Target, a bacterial Xcc1710-like domain-containing protein: MRFTLEGDANRYLITRYGPGWINVNEREFHQSLLVSPEKIIADWPPQSLADCTESHFAAIAVLEPEIVLLGTGTRQQFPHPRLLRPLISQGIGVETMDTAAACRTYNIVMLENRRVVAALMMIGA

Starting binder, a 115-residue nanobody: QLQLVESGGGLVQAGGSMRLSCAASRNITNYIMGWHRQAPGKQRELVAKIFDEFTYYADSVKGRFTISRDNTKNTVYLQMNSLKVEDTAVYYCAAYDLKRSETYWGQGTQVTVSS

Predicted complex (target, then binder):
């Protein structure tokens, strides 16, 4: 079975998700992760928004995305603007939403060939 | 204020290697460190960045250049292998301060790749 997108091959797609798990292509993940078209970072440290620090977002800024989709778990939660400073100060857009919405939005944005990173916390608690 | 001093530049033959160093005047743990370059008549461009274990490389240098850091020496390195004439530029060290949202720049070091 081939993950082939018209125009680009072998990019990461979020194929399924549910409480406590997210599937990227043929791999299943159970902890917070970063997903971009070119790579997966399987152990992004914060498990909830309450765990986040500026350094966690600085790590995302290094990847040079145009836009970050922040999936905050079961429900949309709003990070303190200070946490997002490493992204905003470098002109990187941030859209916060629940994780299910982030997964769906990531696939759309990725198919439009935009530089996107989905920063995903698990659905569950 | 954070001060950055680049060193290690010079003249090198195409296909050769060179290592640049950037010494910082204080601890760099909370900075996004990077290398930029500016070729004659061109705009300054990002070459590589590092923060914690995360790295980024421009497409033009992937597989040839490696950024690394030594926090105990407050130093960032750029190992440049398989150098090409188009790598000729002034290379600048940059540090983004997470707390102050400010970027500090070094004075630059010249790298010249001859054919």
């Amino acid at each position: 079975m081939r993950f082939t997108l018209e125009g680009d091959a072998n990019r990461y797609l979020i194929t399924r998700y549910g409480p406590g798990w997210i599937n990227v292509n043929e791999r299943e993940f159970h902890q917070s992760l970063l997903v971009s078209p070119e790579k997966i970072i399987a152990d992004w440290p914060p498990q909830s928004l309450a765990d986040c620090t500026e350094s966690h977002f600085a790590a995302i800024a290094v990847l040079e995305p145009e836009i970050v989709l922040l999936g905050t778990g079961t429900r949309q939660q709003f990070p303190h603007p200070r946490l997002l400073r490493p992204l905003i100060s470098q002109g990187i857009g941030v859209e916060t939403m629940d994780t299910a919405a982030a997964c769906r939005t990531y696939n759309i944005v990725m198919l439009e060939n935009r530089r996107v990173v989905a920063a995903l916390m698990m659905i569950g608690a | 204020q954070l001060q950055l001093v680049e060193s290690g530049g010079g003249l090198v033959q195409a296909g050769g290697s060179m290592r640049l160093s950037c010494a910082a005047s204080r601890n760099i743990t909370n900075y996004i460190m990077g290398w930029h370059r500016q070729a004659p008549g061109k705009q300054r461009e990002l070459v590589a960045k590092i923060f914690d274990e995360f790295t980024y490389y421009a497409d033009s240098v992937k597989g040839r250049f490696t950024i690394s850091r030594d926090n105990t020496k407050n130093t960032v390195y750029l190992q440049m292998n398989s150098l090409k004439v188009e790598d000729t530029a002034v290379y600048y060290c940059a540090a983004y301060d997470l707390k102050r949202s400010e970027t500090y720049w070094g004075q630059g070091t010249q790298v010249t790749v001859s054919s």

The site comprised two helical stretches of the target, Glu54–Leu63 and Arg85–Gln90, bordered by strand residues Lys39 and Ile41 and loop residues Trp44, Pro45 and Glu64. Numbering is sequential along each chain and follows no antibody scheme. All structures and changes in binding were computed, and none was checked by experiment. Each step modified the best design so far, termed the parent.

Step 1 introduced p.Lys49Pro in CDR2. The lysine had formed a salt bridge with target Glu64, lain against Val62, and hydrogen-bonded to Gln90 and the Ala61 backbone. A large loss was predicted, and the complex could not be modelled reliably. Proline offers neither charge nor a hydrogen-bond donor, and may also have distorted the backbone.

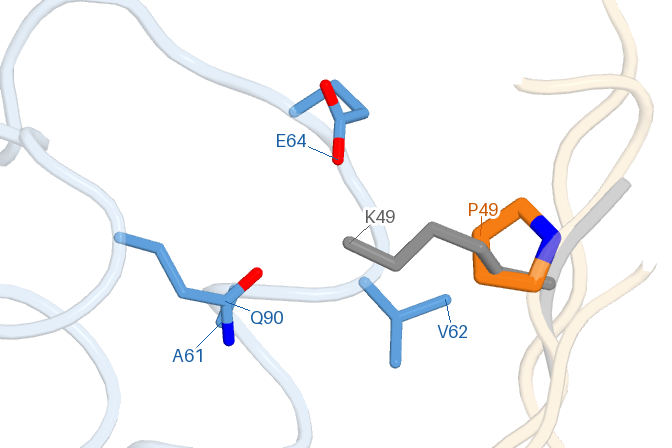
p.Lys49Pro overlaid on the parent pose (old side chain gray, new orange), with target Ala61, Val62, Glu64 and Gln90 (blue). Throughout, dashed lines are the polar contacts of just the one model drawn; only those that persist from model to model count as bonds in the text.

In step 2, p.Ile32Leu/p.Ile50Trp/p.Ser101Phe altered all three CDRs. Ile32 had rested on target Ala58, while Ile50 grazed target Val62 and Ser101 grazed target Arg85 and Ser89. The combination was predicted to be severely damaging. No dependable pose emerged; added bulk was a possible cause, but no replacement could be singled out.

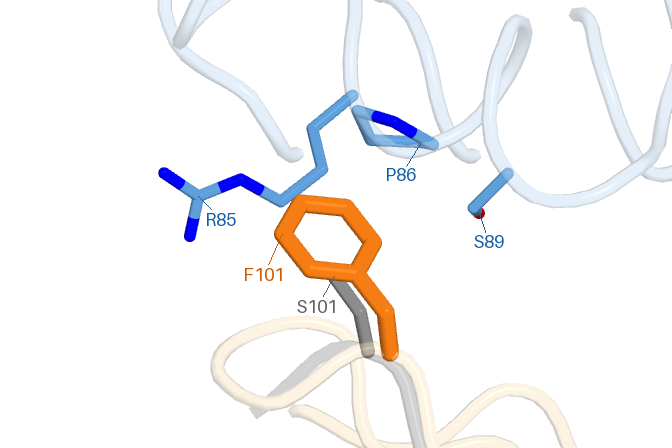
p.Ser101Phe overlaid on the parent pose, with target Arg85, Pro86 and Ser89.

Step 3, p.Tyr56Ala/p.Ser101Tyr, changed the same serine and a CDR2 tyrosine that lay across target Val62 and Glu64. It was expected to reduce affinity. The binder's placement became uncertain, perhaps because alanine left that surface uncovered.

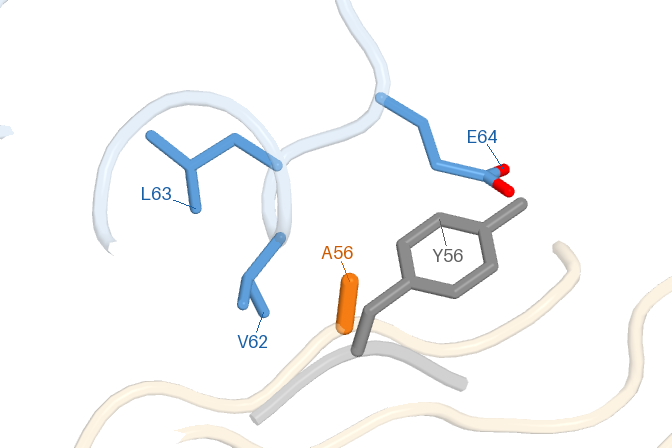
p.Tyr56Ala beside target Val62, Leu63 and Glu64.

Step 4 applied p.Tyr96Arg/p.Leu98Ile/p.Ser101Tyr to CDR3, where Tyr96 had hydrogen-bonded to target Ser89, Leu98 had touched target Ala58 and Pro86, and Ser101 was peripheral. The set was predicted to be tolerated, with no clear gain, and was not kept. Arg96 reached target Gln90 and the Ser89 backbone, Ile98 met target Ser55 and Ala58, and Tyr101 met target Ser89. Opposing effects may have cancelled.

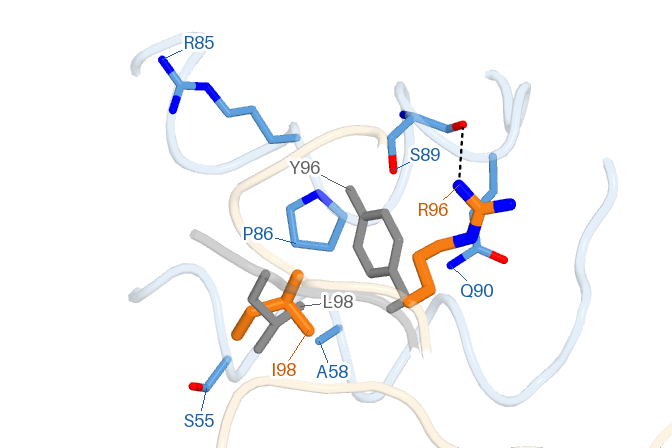
p.Tyr96Arg/p.Leu98Ile with target Ser55, Ala58, Pro86, Ser89 and Gln90.

Step 5 was p.Phe54Leu/p.Thr55Asn in CDR2. Phe54 had covered a hydrophobic patch of target Ile41, Ala59 and Val62, while Thr55 skimmed target Lys39, Val62 and Leu63. The variant was expected to be a weaker binder. Its contacts were unresolved, although leucine plausibly covered the patch less well than a ring.

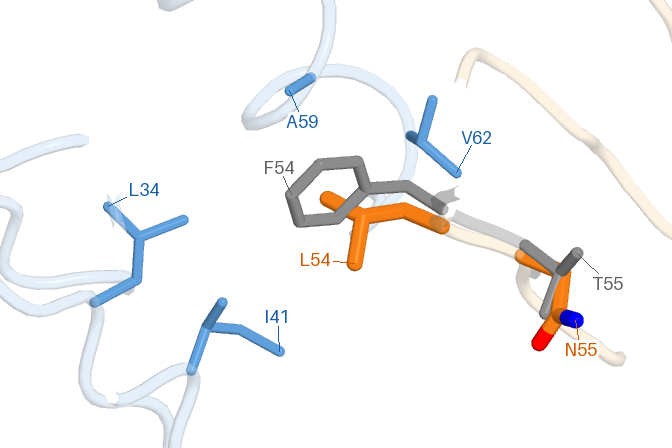
p.Phe54Leu/p.Thr55Asn near target Leu34, Ile41, Ala59 and Val62.

Step 6, p.Phe54Leu/p.Lys99Trp, replaced the same ring together with a CDR3 lysine whose backbone hydrogen-bonded to target Arg85. The predicted loss was large, and no convincing pose was found. Both Leu54 variants thus fared poorly, but neither isolated that replacement.

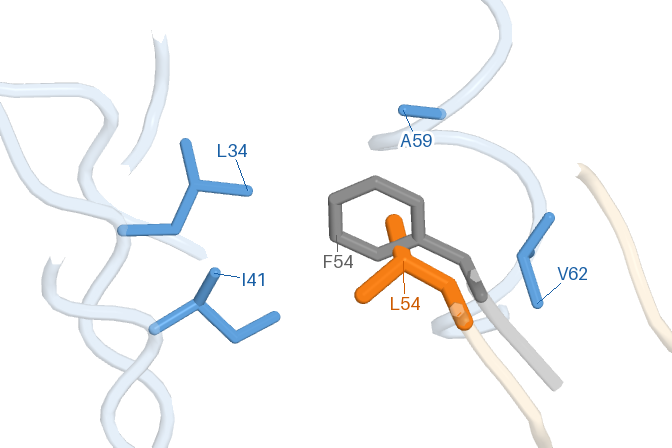
p.Phe54Leu with target Leu34, Ile41, Ala59 and Val62.

Step 7 made p.Leu98Ile alone, at the CDR3 contact with target Ala58 and Pro86. It was expected to enhance affinity, and the variant became the parent. Isoleucine retained only the Ala58 contact. Its β-branched shape may have suited the helix surface or steadied the loop, as the contacts alone did not explain the gain.

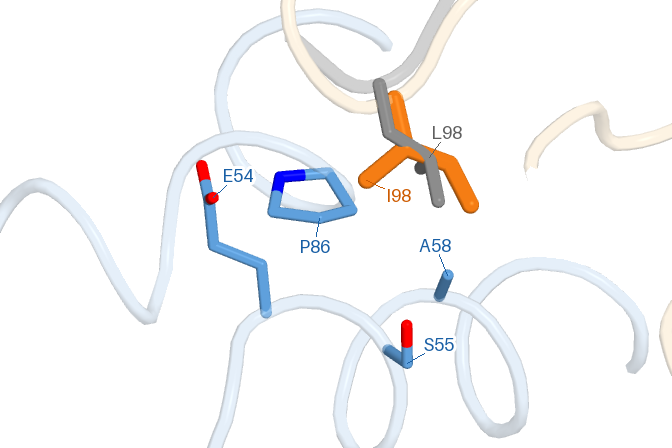
p.Leu98Ile with target Glu54, Ser55, Ala58 and Pro86.

In step 8, p.Phe54Tyr/p.Arg100Thr changed the ring on target Ile41, Ala59 and Val62, and a CDR3 arginine with no stable partner. A large gain was predicted, and both replacements were carried forward. Tyr54 covered the same patch, and Thr100 brushed target Arg85. Binder Tyr96 and Ile98 gained contacts with target Pro86 and Ser55, respectively, while binder Phe51 lost target Ala59. Adding a hydroxyl at the patch's edge or removing a positive charge near target Arg85 could each have contributed.

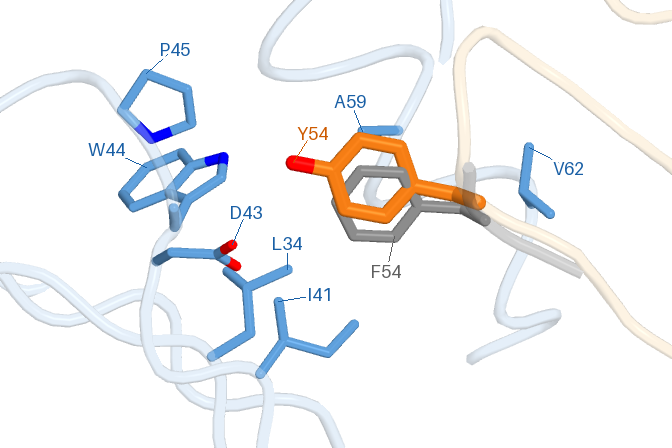
p.Phe54Tyr amid target Ile41, Trp44, Pro45, Ala59 and Val62.

Step 9, p.Tyr56Leu, replaced the ring spanning target Val62 and Glu64 and was predicted to be harmful. Leucine reached only Glu64. Binder framework residue Leu46 also parted from that glutamate, and Lys49 lost its bond to the target Ala61 backbone, suggesting that the ring had helped seat its neighbours.

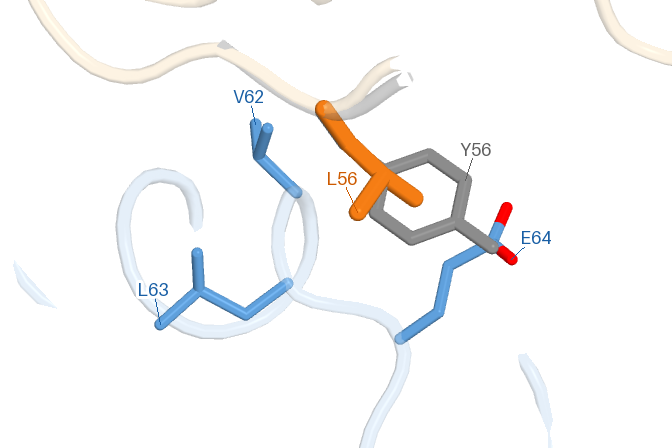
p.Tyr56Leu beside target Val62, Leu63 and Glu64.

Step 10 introduced p.Asp52Glu/p.Thr55Val/p.Tyr96Ser. Asp52 had made no lasting contact and Thr55 only marginal ones, whereas Tyr96 lay against target Pro86 and Gln90 and hydrogen-bonded to Ser89. The set was predicted to be advantageous and defined the new parent. The new contacts were all light: Glu52 with target Ser55, Val55 with target Lys39 and Val62, and Ser96 with target Gln90. Binder Lys99 exchanged a salt bridge to target Glu54 for simple packing. These changes offered no evident reason for the gain.

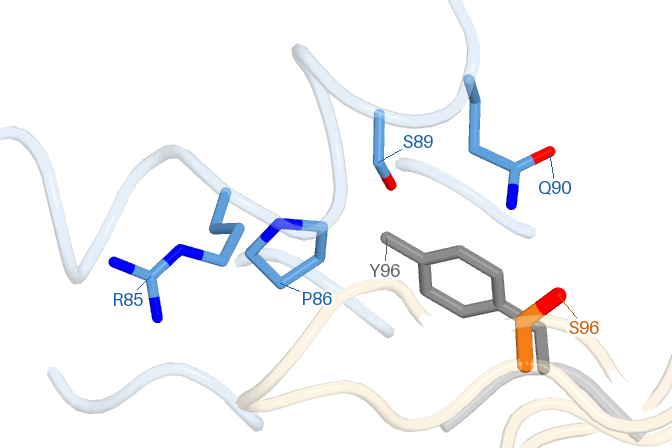
p.Tyr96Ser facing target Arg85, Pro86, Ser89 and Gln90.

Step 11 isolated p.Ser101Tyr, at the serine grazing target Arg85 and Ser89. The result was a predicted loss. Tyrosine settled against target Ser89, and binder Phe51 gained target Ala59 and Val62. However, binder Ile32 left target Ala58, and Ile98 and Lys99 left target Glu54, so the larger side chain may have shifted the binder.

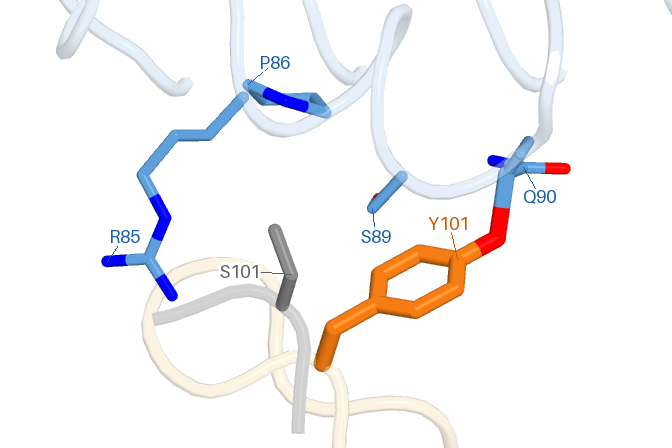
p.Ser101Tyr facing target Arg85, Pro86, Ser89 and Gln90.

Step 12 applied p.Phe51Val/p.Glu52Arg/p.Tyr56Arg to CDR2. Phe51 had rested on target Ser55 and Ala58, Glu52 had brushed target Ser55, and Tyr56 had covered target Val62 and Glu64. Affinity was expected to fall sharply. No reliable complex was obtained, possibly because two aromatic contacts were removed at once.

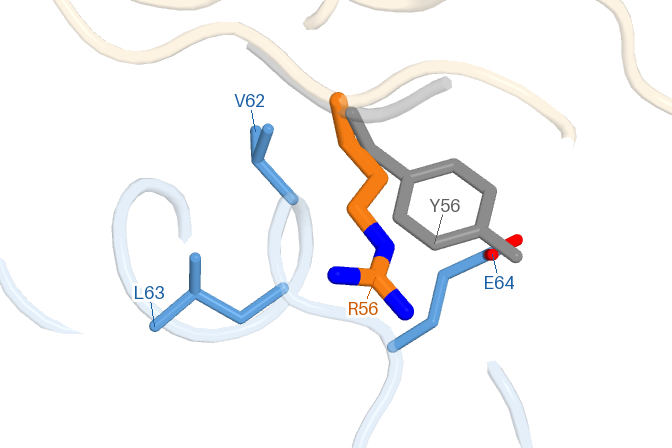
p.Tyr56Arg beside target Val62, Leu63 and Glu64.

In step 13, p.Ser101Glu placed an acid where serine had skimmed target Arg85 and Ser89. This was predicted to be damaging. Glutamate touched Ser89 but formed no salt bridge with Arg85, so its extra size and charge probably went uncompensated.

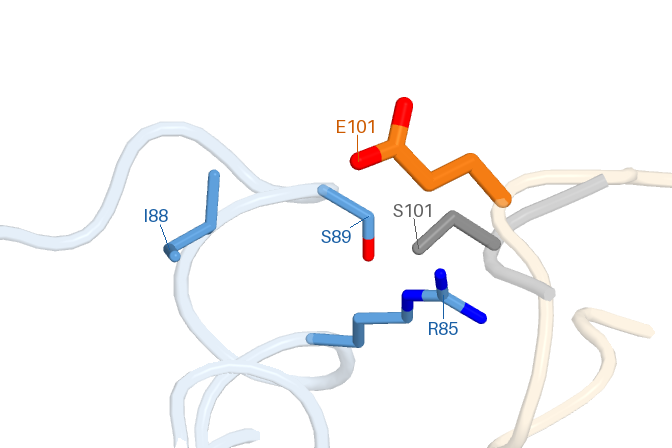
p.Ser101Glu near target Arg85, Ile88 and Ser89.

Step 14, p.Tyr56Phe, removed the hydroxyl from the ring on target Val62 and Glu64. It was predicted to be harmless but of no benefit, and the parent was retained. Phenylalanine preserved both contacts, implying that the ring mattered more than its hydroxyl.

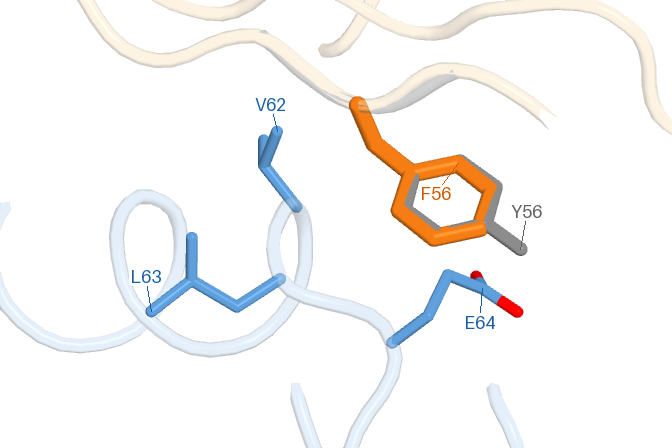
p.Tyr56Phe beside target Val62, Leu63 and Glu64.

Step 15, p.Val55Thr/p.Tyr56Arg/p.Ser96Phe, replaced that ring and two residues in light contact, Val55 with target Lys39 and Val62, and Ser96 with target Gln90. A much weaker binder was expected. Arg56 formed a salt bridge with target Glu64 and a hydrogen bond to the Leu63 backbone, and Phe96 leaned on target Gln90. Yet Arg56 also approached target Arg115, while binder Leu46 lost target Glu64 and Lys49 lost its bond to target Ala61. Charge repulsion and displaced neighbours may have outweighed the new contacts.

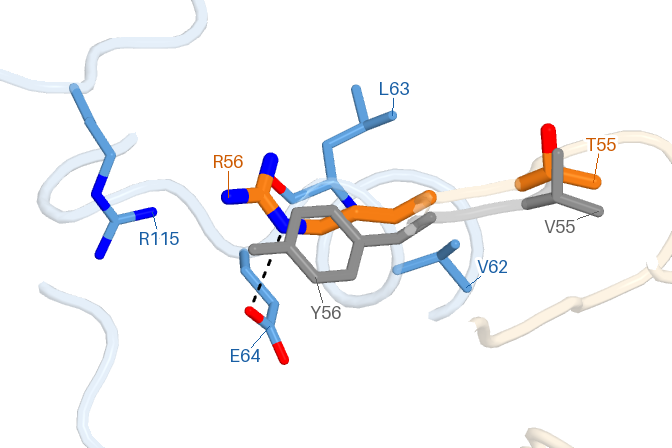
p.Val55Thr/p.Tyr56Arg with target Val62, Leu63, Glu64 and Arg115.

Step 16, p.Lys49Tyr, exchanged the lysine that engaged target Ala61, Val62 and Glu64. It was predicted to be highly damaging, and the binder could not be placed with confidence. Like proline, tyrosine lacks the positive charge that probably anchored this position to the target glutamate.

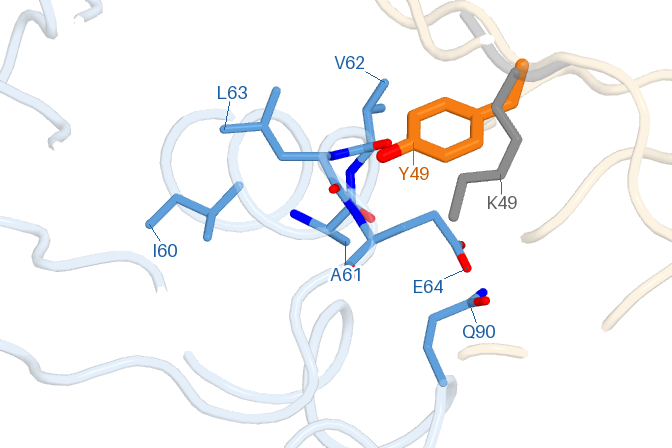
p.Lys49Tyr overlaid on the parent pose, with target Ala61, Val62, Glu64 and Gln90.

Step 17 was p.Val55Thr/p.Ser101Tyr, at residues lightly touching target Lys39 and Val62, and Arg85 and Ser89, respectively. The pair was expected to reduce affinity. The Thr55 backbone hydrogen-bonded to target Lys39, and Tyr101 spread over target Arg85, Pro86 and Ser89. Binder Ile32, Lys49 and Ile98, however, lost their respective contacts with target Ala58, Ala61 and Glu54, again suggesting that bulk at the rim unsettled the centre.

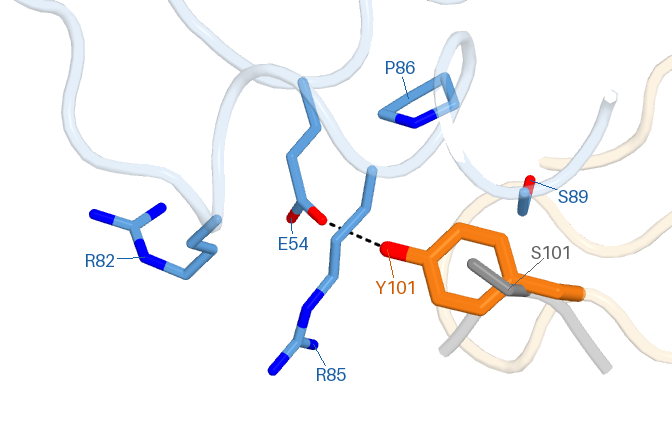
p.Ser101Tyr with target Glu54, Arg82, Arg85, Pro86 and Ser89.

The highest-ranked variant was that of step 10, which carried p.Asp52Glu/p.Phe54Tyr/p.Thr55Val/p.Tyr96Ser/p.Leu98Ile/p.Arg100Thr. Its interface was modelled with confidence, and it was expected to be a much stronger binder than the starting nanobody.

Final sequence: QLQLVESGGGLVQAGGSMRLSCAASRNITNYIMGWHRQAPGKQRELVAKIFEEYVYYADSVKGRFTISRDNTKNTVYLQMNSLKVEDTAVYYCAASDIKTSETYWGQGTQVTVSS

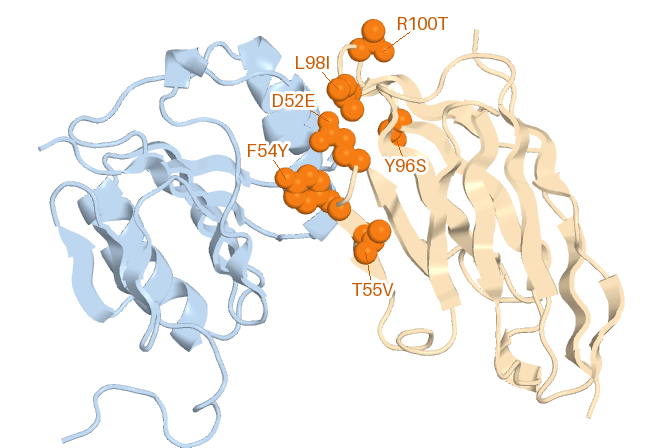
The final complex, with the target pale blue, the binder pale orange and side chains differing from the start as orange spheres.

Overall, the predictions favored hydrophobic cover over target Ile41, Ala58, Ala59 and Val62, next to a lysine at binder position 49 that paired with target Glu64 and the Ala61 backbone. CDR2 supplied much of that cover through aromatic rings: Phe51, Tyr54, and either tyrosine or phenylalanine at 56. Binder Ile32 and Ile98 met target Ala58, with isoleucine preferred to leucine at 98, while Leu46 lay against target Glu64 and the Lys99 backbone bonded to target Arg85. Binder Glu52, Tyr54, Val55, Ser96 and Thr100 were supported only in combination. The predictions disfavored replacing Lys49, removing the CDR2 rings and enlarging Ser101, even where the new side chain added contacts of its own.